Mutating an antibody Fv against an Acinetobacter PF11367 family protein

Target, the PF11367 family protein (possibly one domain of it): MLASEAIYQILGSIFNDRVGPSPLPEGFDKSETYITYEGISSMPLMTVKNWTGHDHVRIQVNVMNHDNIECEKAAIKVKREMDSQSIIKCEFLGERYAGLDVETQLWQIQIDFYMWQITC

Starting Fv, numbered sequentially along each chain: VH: QVQLVQSGAEVKKPGSSVKVSCKVSGGIFGYAFTNWVRQAPGQGLEWMGRILGLFNLANYAQKFQGRVTITADESTSTAYMELSSLRSEDTAVYYCARRNTSGKGVIWGQGTMVTVSS VL: DIQMTQSPSSLSASVGDRVTITCQASQDVYDYLNWYQHKPGKAPNLLISDASSLLTGVPSRFSGSGSGTHFTFTISSLQPEDIATYYCQHTYGPNGHTFGQGTKLEIK

A model of the two together, with the target as the first chain:
């Protein structure tokens, strides 16, 4: 399972399927709490001789809401659900408060995870 | 507005397969799960599975694992549910459903009656 | 898959009565629980999401509470149009978004 597939599996239901890639597709509804994801880096997991078909990937999960407190509450849900699931091996790396984007009027919190995906 | 339009009623013999379609209009098809739920006469609602069109990522209820295949065609914004090795107890109304990404609602298809009889 | 057990399976009450239905999950589903109203010949109608969040346009006599494994659905003053079968459903995780067996509600 790809890390991006796991993001939908873990977080989709709790955000009413308001989950999408960064950048978002045209027409995506941003009026309530929503999640975007993006890959930061990937490292193959190797044996002495061969690639295992597994990769250690760094994924950034972005949480957006027009209200700062709602954004913080949503970020807590993301961390809790990513920690409590057994779908994919996942390690919380850190969280950044990106603040208010004056153009979009959205508050953003960025949450990084290492995830062990099965690429092939 | 998002609408789900399902294929028409079907009558099938035991041991055959049925494939029900669910066309999504007025929304972003690939970025939300399409769920499949059935109700046999006099019975409760049963969740069968779901699919995310973006990855063709399907999940199945344990009861239906091995008999159900859920697929999606993003180019036509259509989800499909195929149930194989049909038995008389598979006689039911089959629904597709999607969460409304605007708000917290759920949008349902009109239902497809599948009758399995000898 | 997580099993959902509703109680009671059927219920008869008078107009104006307070009606209570319970739902119990076989393991923790946190607050990821829906309540549906289902009338014959119609698609299921979502009333409550996330255990306690009332959907827009749903009358305020409907409410939900609970978390973890035990959930309660309440109609504070039963109306004639509330005749239906009611279902809980969990949405925790990717698989087995199971429904309860249903509670058939009738007016005396």
């Amino acid at each position: 399972m790809l890390a991006s597939e796991a993001i939908y599996q873990i977080l989709g239901s709790i955000f009413n399927d308001r989950v999408g890639p960064s950048p978002l597709p045209e027409g995506f509804d941003k009026s309530e709490t929503y999640i975007t994801y993006e890959g930061i880096s990937s490292m193959p997991l190797m044996t002495v001789k061969n690639w295992t078909g597994h990769d250690h990937v760094r994924i950034q999960v972005n949480v957006m809401n027009h209200d700062n407190i709602e954004c913080e509450k949503a970020a807590i849900k993301v961390k809790r659900e990513m920690d409590s699931q057994s779908i994919i091996k996942c390690e919380f790396l850190g969280e950044r408060y990106a603040g208010l984007d004056v153009e979009t009027q959205l508050w953003q919190i960025q949450i990084d995870f290492y995830m062990w995906q099965i690429t092939c | 507005q998002v609408q789900l339009v399902q294929s028409g009623a079907e009558v099938k013999k035991p041991g055959s397969s049925v494939k029900v379609s669910c066309k999504v209009s007025g929304g972003i098809f690939g970025y939300a799960f399409t769920n499949w739920v059935r109700q046999a006469p006099g019975q409760g609602l049963e969740w069968m599975g779901r699919i995310l069109g973006l990855f063709n990522l399907a999940n199945y209820a344990q009861k239906f694992q091995g008999r159900v295949t859920i697929t999606a065609d993003e180019s036509t914004s259509t989800a499909y549910m195929e149930l194989s090795s049909l038995r008389s107890e598979d006689t039911a109304v089959y629904y597709c459903a999607r969460r409304n990404t605007s708000g917290k609602g759920v949008i349902w298809g009109q239902g497809t009656m599948v009758t399995v009889s000898s | 898959d997580i099993q959902m057990t509703q109680s009671p399976s059927s219920l008869s009450a008078s107009v104006g009565d307070r009606v209570t239905i319970t739902c119990q999950a076989s393991q923790d589903v946190y607050d990821y629980l829906n309540w549906y109203q289902h009338k014959p010949g119609k698609a299921p109608n979502l009333l409550i999401s996330d255990a306690s969040s009332l959907l827009t346009g749903v009358p305020s006599r409907f409410s939900g509470s609970g978390s973890g494994t035990h959930f309660t659905f309440t109609i504070s003053s039963l109306q004639p149009e509330d005749i239906a079968t009611y279902y809980c459903q969990h949405t925790y995780g990717p698989n087995g978004h199971t429904f309860g067996q249903g509670t058939k509600l009738e007016i005396k």

All structures and binding outcomes here are predictions drawn from modeled interfaces, not measurements.

1. The first mutant pairs heavy-chain L54->I (CDR-H2) with light-chain P94->A (CDR-L3). L54 rests against target Y8, and P94 against target Q9 and I87. Predicted binding is essentially unchanged, so the starting design remains the incumbent. I54 still meets Y8, while the smaller A94 reaches only Q9, suggesting that the I87 contact contributes little.

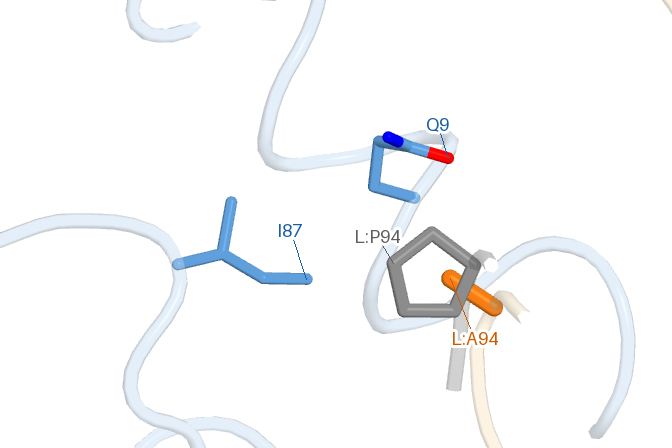
Light-chain P94->A near target Q9 and I87, with the old side chain gray, the new one orange and target residues blue. Dashes in these pictures mark polar contacts in a single prediction; the discussion ignores those that don't recur across predictions.

2. Heavy-chain Y31->R and F55->E accompany light-chain Y30->R and Y92->M. Y31 lies against target P21 and P25, F55 covers helical target S4, E5 and Y8, and the light-chain tyrosines graze target S84. This mutant underperforms in silico. R30 forms a salt bridge with target E81 but sits near R80, E55 approaches E5, and R31 loses P25. Like-charge repulsion and lost aromatic packing may outweigh the gains.

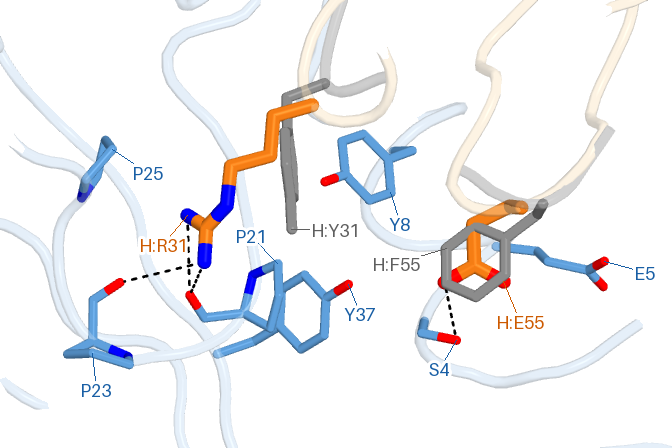
Heavy-chain Y31->R and F55->E with target S4, E5, Y8, P21 and P25.

3. The mutations are heavy-chain A32->T and G103->A with light-chain Y32->F and Y92->F. A32 touches target D17, the G103 backbone hydrogen-bonds to target R18, Y32 contacts target I14 and hydrogen-bonds to E81, and Y92 brushes E81 and S84. The set is predicted to diminish binding. Both phenylalanines meet I14, but F32 lacks the hydroxyl that engaged E81, and A103 loses the R18 bond. Either loss could be responsible.

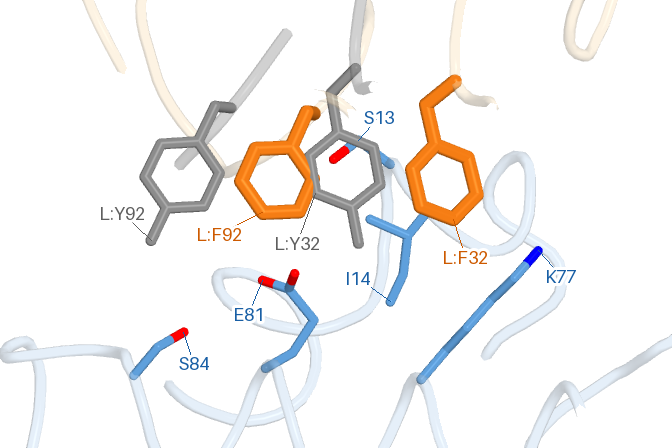
Light-chain Y32->F and Y92->F with target I14, K77, E81 and S84.

4. Four heavy-chain mutations come together: L54->F, F55->T, R99->Y and K104->H. L54 and F55 flank target Y8, while in CDR-H3, R99 hydrogen-bonds to target N16 and K104 skims it. The mutant ties with the incumbent in silico and is set aside. F54 keeps Y8, Y99 lies against N16 and D17, and T55 and H104 hydrogen-bond to target E5 and E32, respectively. Gains and losses may cancel.

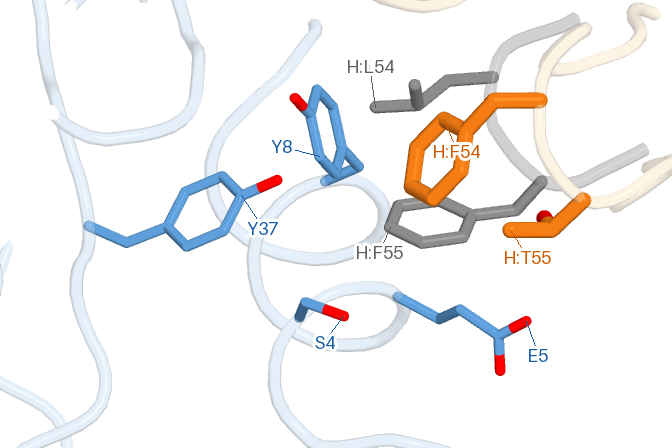
Heavy-chain F55->T and L54->F with target S4, E5, Y8 and Y37.

5. Heavy-chain I28->L alters a CDR-H1 residue that contacts target loop residues G27 and F28. The mutation is predicted to boost binding, and this mutant becomes the incumbent. L28 keeps F28 and trades G27 for P25. Leucine branches farther from the backbone, which may fit these two nonpolar rings better.

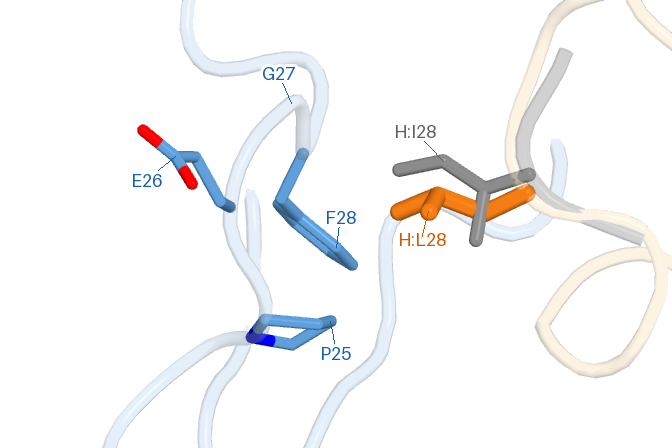
Heavy-chain I28->L beside target P25, G27 and F28.

6. Heavy-chain K104->R joins light-chain T91->I (CDR-L3). In the incumbent, K104 leans on target E32 and the T91 backbone hydrogen-bonds to target S13. The pair outperforms in silico and is carried forward. R104 keeps a positive charge beside E32, and I91 adds packing against S13 while retaining the bond. That packing may help, though the two effects are not separated.

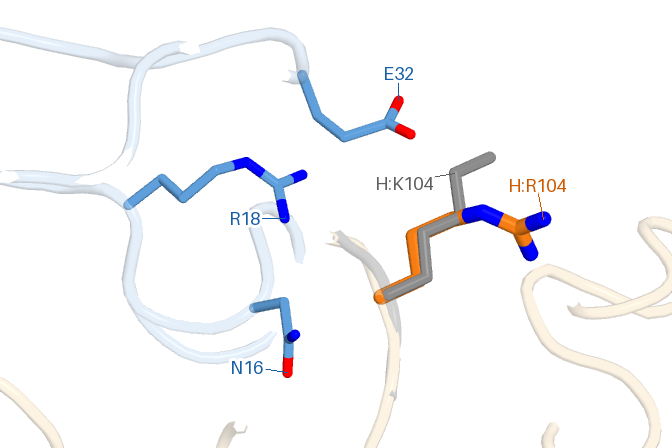
Heavy-chain K104->R near target N16, R18 and E32.

7. Heavy-chain L28->I and A32->S both fall in CDR-H1, where L28 meets target P25 and F28, and A32 meets target D17. Binding is predicted to diminish. Both new residues retain those contacts, but the heavy-chain G103 backbone loses its bond to target S31. The result agrees with the earlier preference for leucine, although serine may contribute.

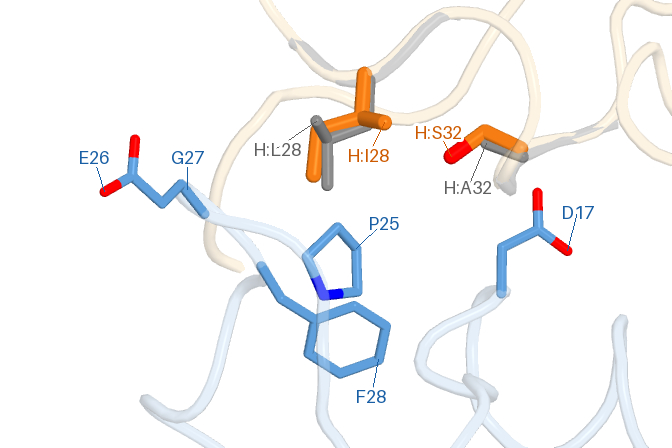
Heavy-chain L28->I and A32->S with target D17, P25, G27 and F28.

8. Heavy-chain Y31->R and F55->Y replace the rings that contact target P21 and P25, and target S4, E5 and Y8, respectively. In silico, the mutant underperforms the incumbent. Y55 adds a hydrogen bond to target Y37 and R31 still reaches both prolines, but heavy-chain L28 loses P25. Both mutants carrying R31 fare worse, hinting that the prolines prefer an aromatic partner, though neither isolates it.

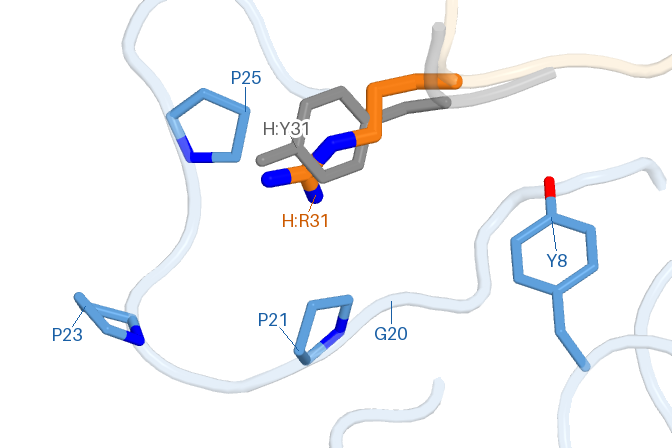
Heavy-chain Y31->R near target Y8, P21 and P25.

9. Heavy-chain N59->H changes a CDR-H2 residue that hydrogen-bonds to target Q9. It is predicted to diminish binding sharply. H59 keeps the bond and adds packing, yet heavy-chain F33 loses target Y8, L57 loses E5, and R50 loses Q9. The bulkier ring probably unsettles how its neighbors sit on this helix.

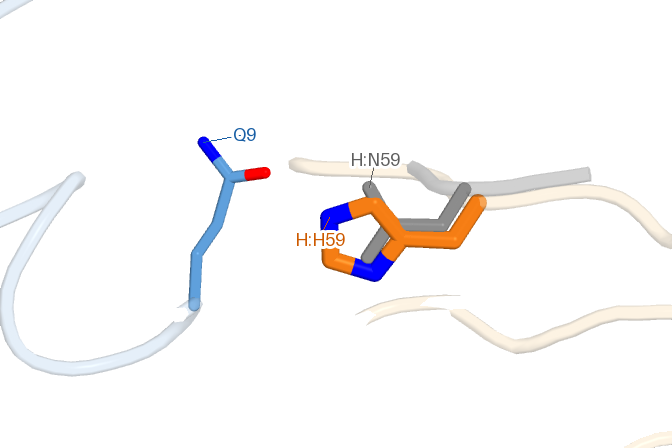
Heavy-chain N59->H beside target Q9.

10. Heavy-chain S102->T enlarges a CDR-H3 residue in only marginal contact with target D29 and S31. The mutation is neutral in silico and is not kept. T102 settles against D29, but neighboring G103 loses its bond to S31, perhaps an even trade.

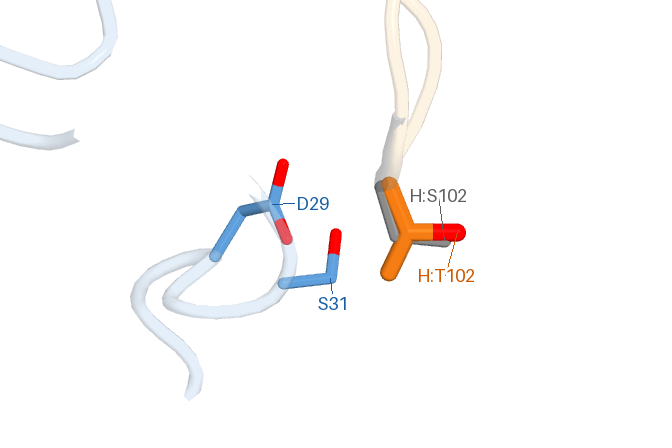
Heavy-chain S102->T near target D29 and S31.

11. Heavy-chain F33->Y, L54->Q and G103->V combine with light-chain D31->Y. F33 contacts target Y8 and D17, L54 touches Y8, the G103 backbone bonds to target N16, R18, D29 and S31, and D31 forms a salt bridge with target K77. The mutant underperforms badly in silico. Its placement on the target is too uncertain to read contacts from. Valine could crowd the close approach glycine allows, but any of the four may be at fault.

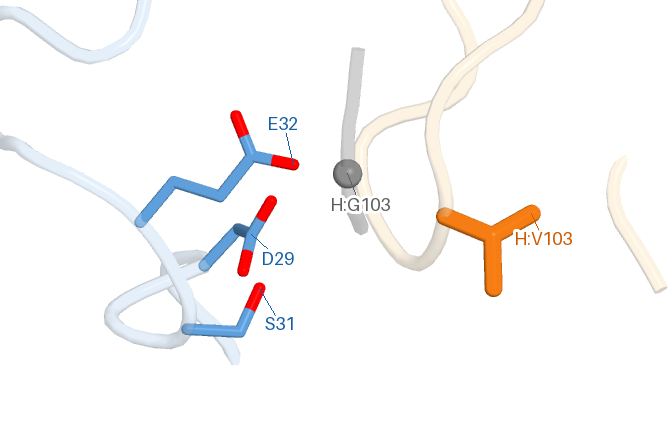
Heavy-chain G103->V near target D29, S31 and E32.

12. Heavy-chain F55->T now appears alone, removing the ring that covers target S4, E5 and Y8. Predicted binding holds steady, and the incumbent stays. T55 still touches E5 and Y8, so a large aromatic seems dispensable here.

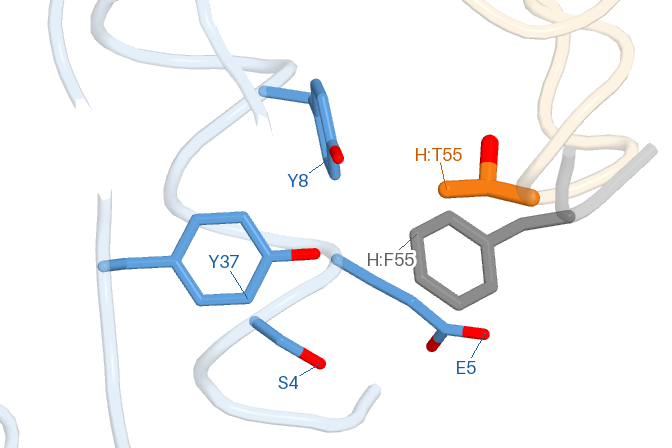
Heavy-chain F55->T with target S4, E5, Y8 and Y37.

13. Heavy-chain F33->L alters the CDR-H1 residue that touches target Y8 and D17 and bonds to D17 through its backbone. The mutation is predicted to diminish binding greatly. L33 preserves all these contacts, so they do not explain the drop. Heavy-chain R99 does lose target D29, and G103 loses R18, suggesting that the phenyl ring helps position CDR-H3.

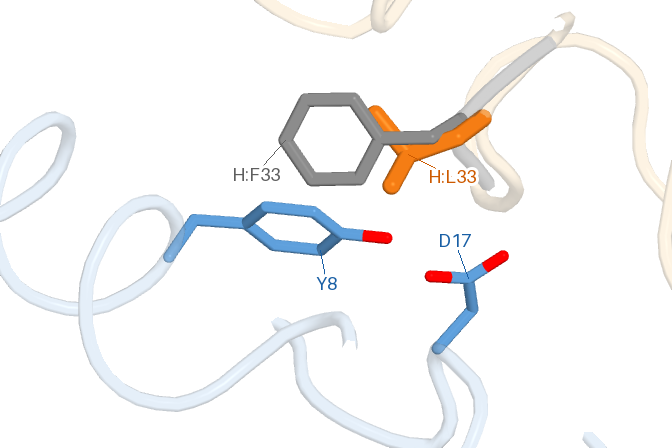
Heavy-chain F33->L with target Y8 and D17.

14. Heavy-chain G30->R, A32->E and G53->A come with light-chain Y92->R. Neither glycine has a lasting target contact, A32 touches target D17, and Y92 grazes target E81 and S84. The combination is predicted to boost binding and becomes the incumbent. R92 forms a salt bridge with E81 and a hydrogen bond to S84, while light-chain D50 gains a salt bridge with target K77. E32 stays against D17, and R30 and A53 make no stable contact. Charge pairing along this helix is the likeliest benefit, though no mutation is isolated.

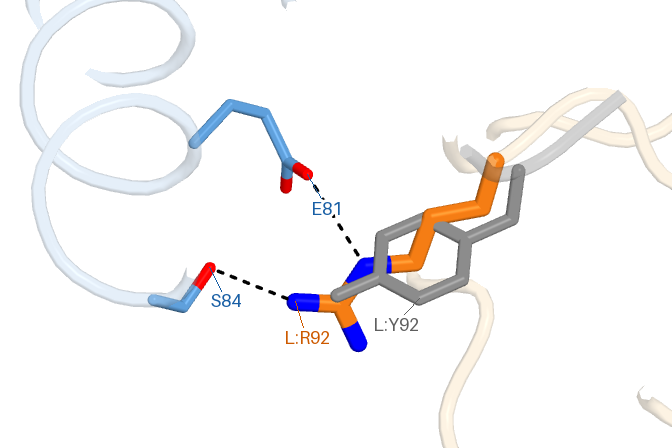
Light-chain Y92->R beside target E81 and S84.

15. Heavy-chain A53->G and light-chain R92->Y revert two of those mutations. A53 stands clear of the target, whereas R92 engages target E81 and S84. This mutant underperforms in silico. Y92 only brushes those residues, and the heavy-chain R104 and G105 backbones lose their bonds to target N16. The missing salt bridge is a plausible cause, though an indirect role for A53 remains possible.

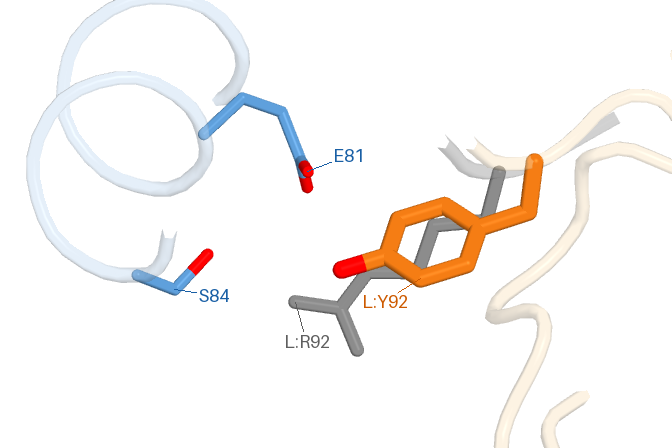
Light-chain R92->Y beside target E81 and S84.

16. Heavy-chain R104->K is paired with light-chain R92->Y. R104 touches target E32 and bonds to N16 through its backbone, while R92 engages target E81 and S84. Binding is predicted to diminish. K104 keeps only E32, Y92 forms neither polar link, and light-chain D50 loses target K77. Since both mutants that revert R92 fall behind, its value looks more likely, while that of R104 stays unresolved.

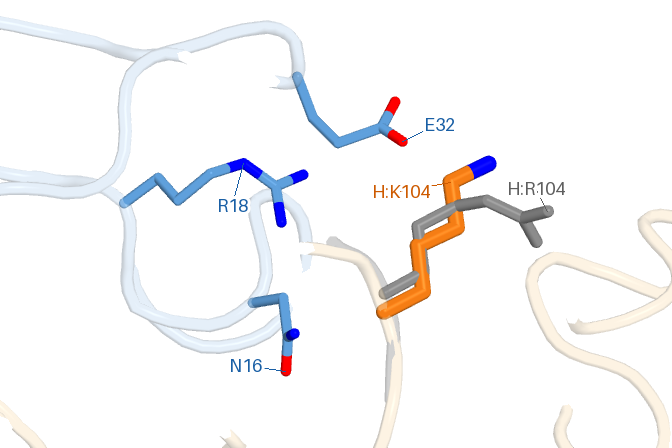
Heavy-chain R104->K near target N16, R18 and E32.

17. Heavy-chain F33->Y and R99->Y accompany light-chain D31->E and D50->A. F33 contacts target Y8 and D17, R99 bonds to target N16 and pairs with D29, and both aspartates pair with target K77. The mutant underperforms by a wide margin in silico. Y33 loses Y8, Y99 loses D29, E31 switches to target R80, and A50 loses contact. Heavy-chain G103 also gives up three backbone partners. R99->Y was tolerated in mutant 4, which points tentatively toward F33 or the lost K77 salt bridges.

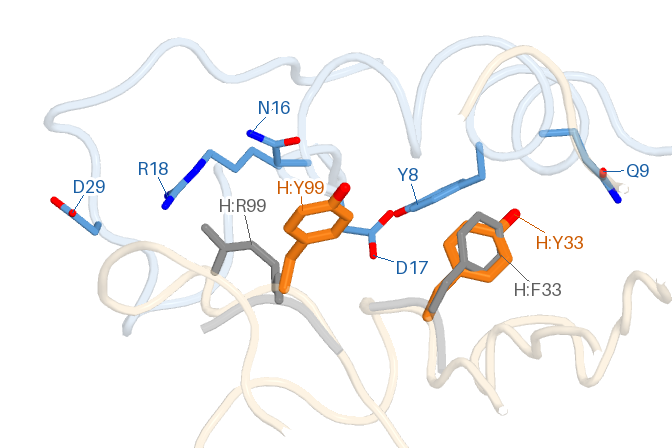
Heavy-chain R99->Y and F33->Y with target Y8, N16, D17, R18 and D29.

The best design is mutant 14, carrying heavy-chain I28->L, G30->R, A32->E, G53->A and K104->R with light-chain T91->I and Y92->R. It far outperforms the start in silico, and its interface is modeled with confidence.

Final sequence: VH: QVQLVQSGAEVKKPGSSVKVSCKVSGGLFRYEFTNWVRQAPGQGLEWMGRILALFNLANYAQKFQGRVTITADESTSTAYMELSSLRSEDTAVYYCARRNTSGRGVIWGQGTMVTVSS VL: DIQMTQSPSSLSASVGDRVTITCQASQDVYDYLNWYQHKPGKAPNLLISDASSLLTGVPSRFSGSGSGTHFTFTISSLQPEDIATYYCQHIRGPNGHTFGQGTKLEIK

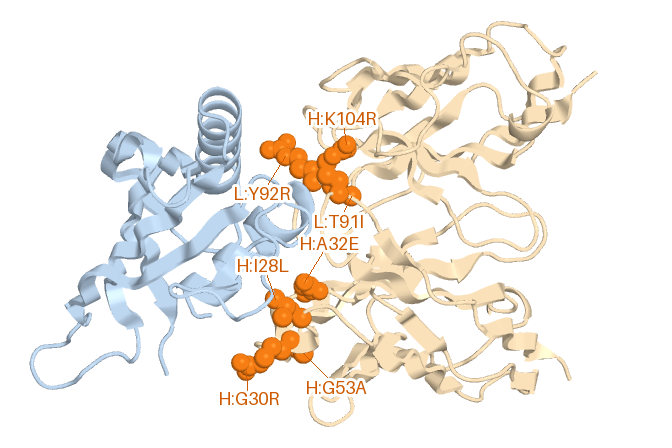
The whole final complex, with the target pale blue, the binder pale orange and side chains that differ from the start as orange spheres.

Against target Y8, Q9 and D17, the predictions favor phenylalanine at heavy-chain 33 and a compact hydrogen-bonding asparagine at 59, while 54 and 55 are more forgiving. Near target P21, P25 and F28, they favor heavy-chain L28 and probably aromatic Y31. The target loops bearing N16, R18, D29 and S31 appear to suit close backbone contact from heavy-chain G103.

On the light chain, the predictions favor matching the charges of the target helix, with D31 and D50 facing K77, and R92 and the Y32 hydroxyl facing E81. Light-chain I91 against target S13 and heavy-chain R104 beside target E32 are favored as a pair. The clearest things to avoid are replacing heavy-chain F33 and putting histidine at heavy-chain 59. Evidence from combined mutations also argues against enlarging heavy-chain G103, removing the acids that face target K77, or placing an acid beside target E5.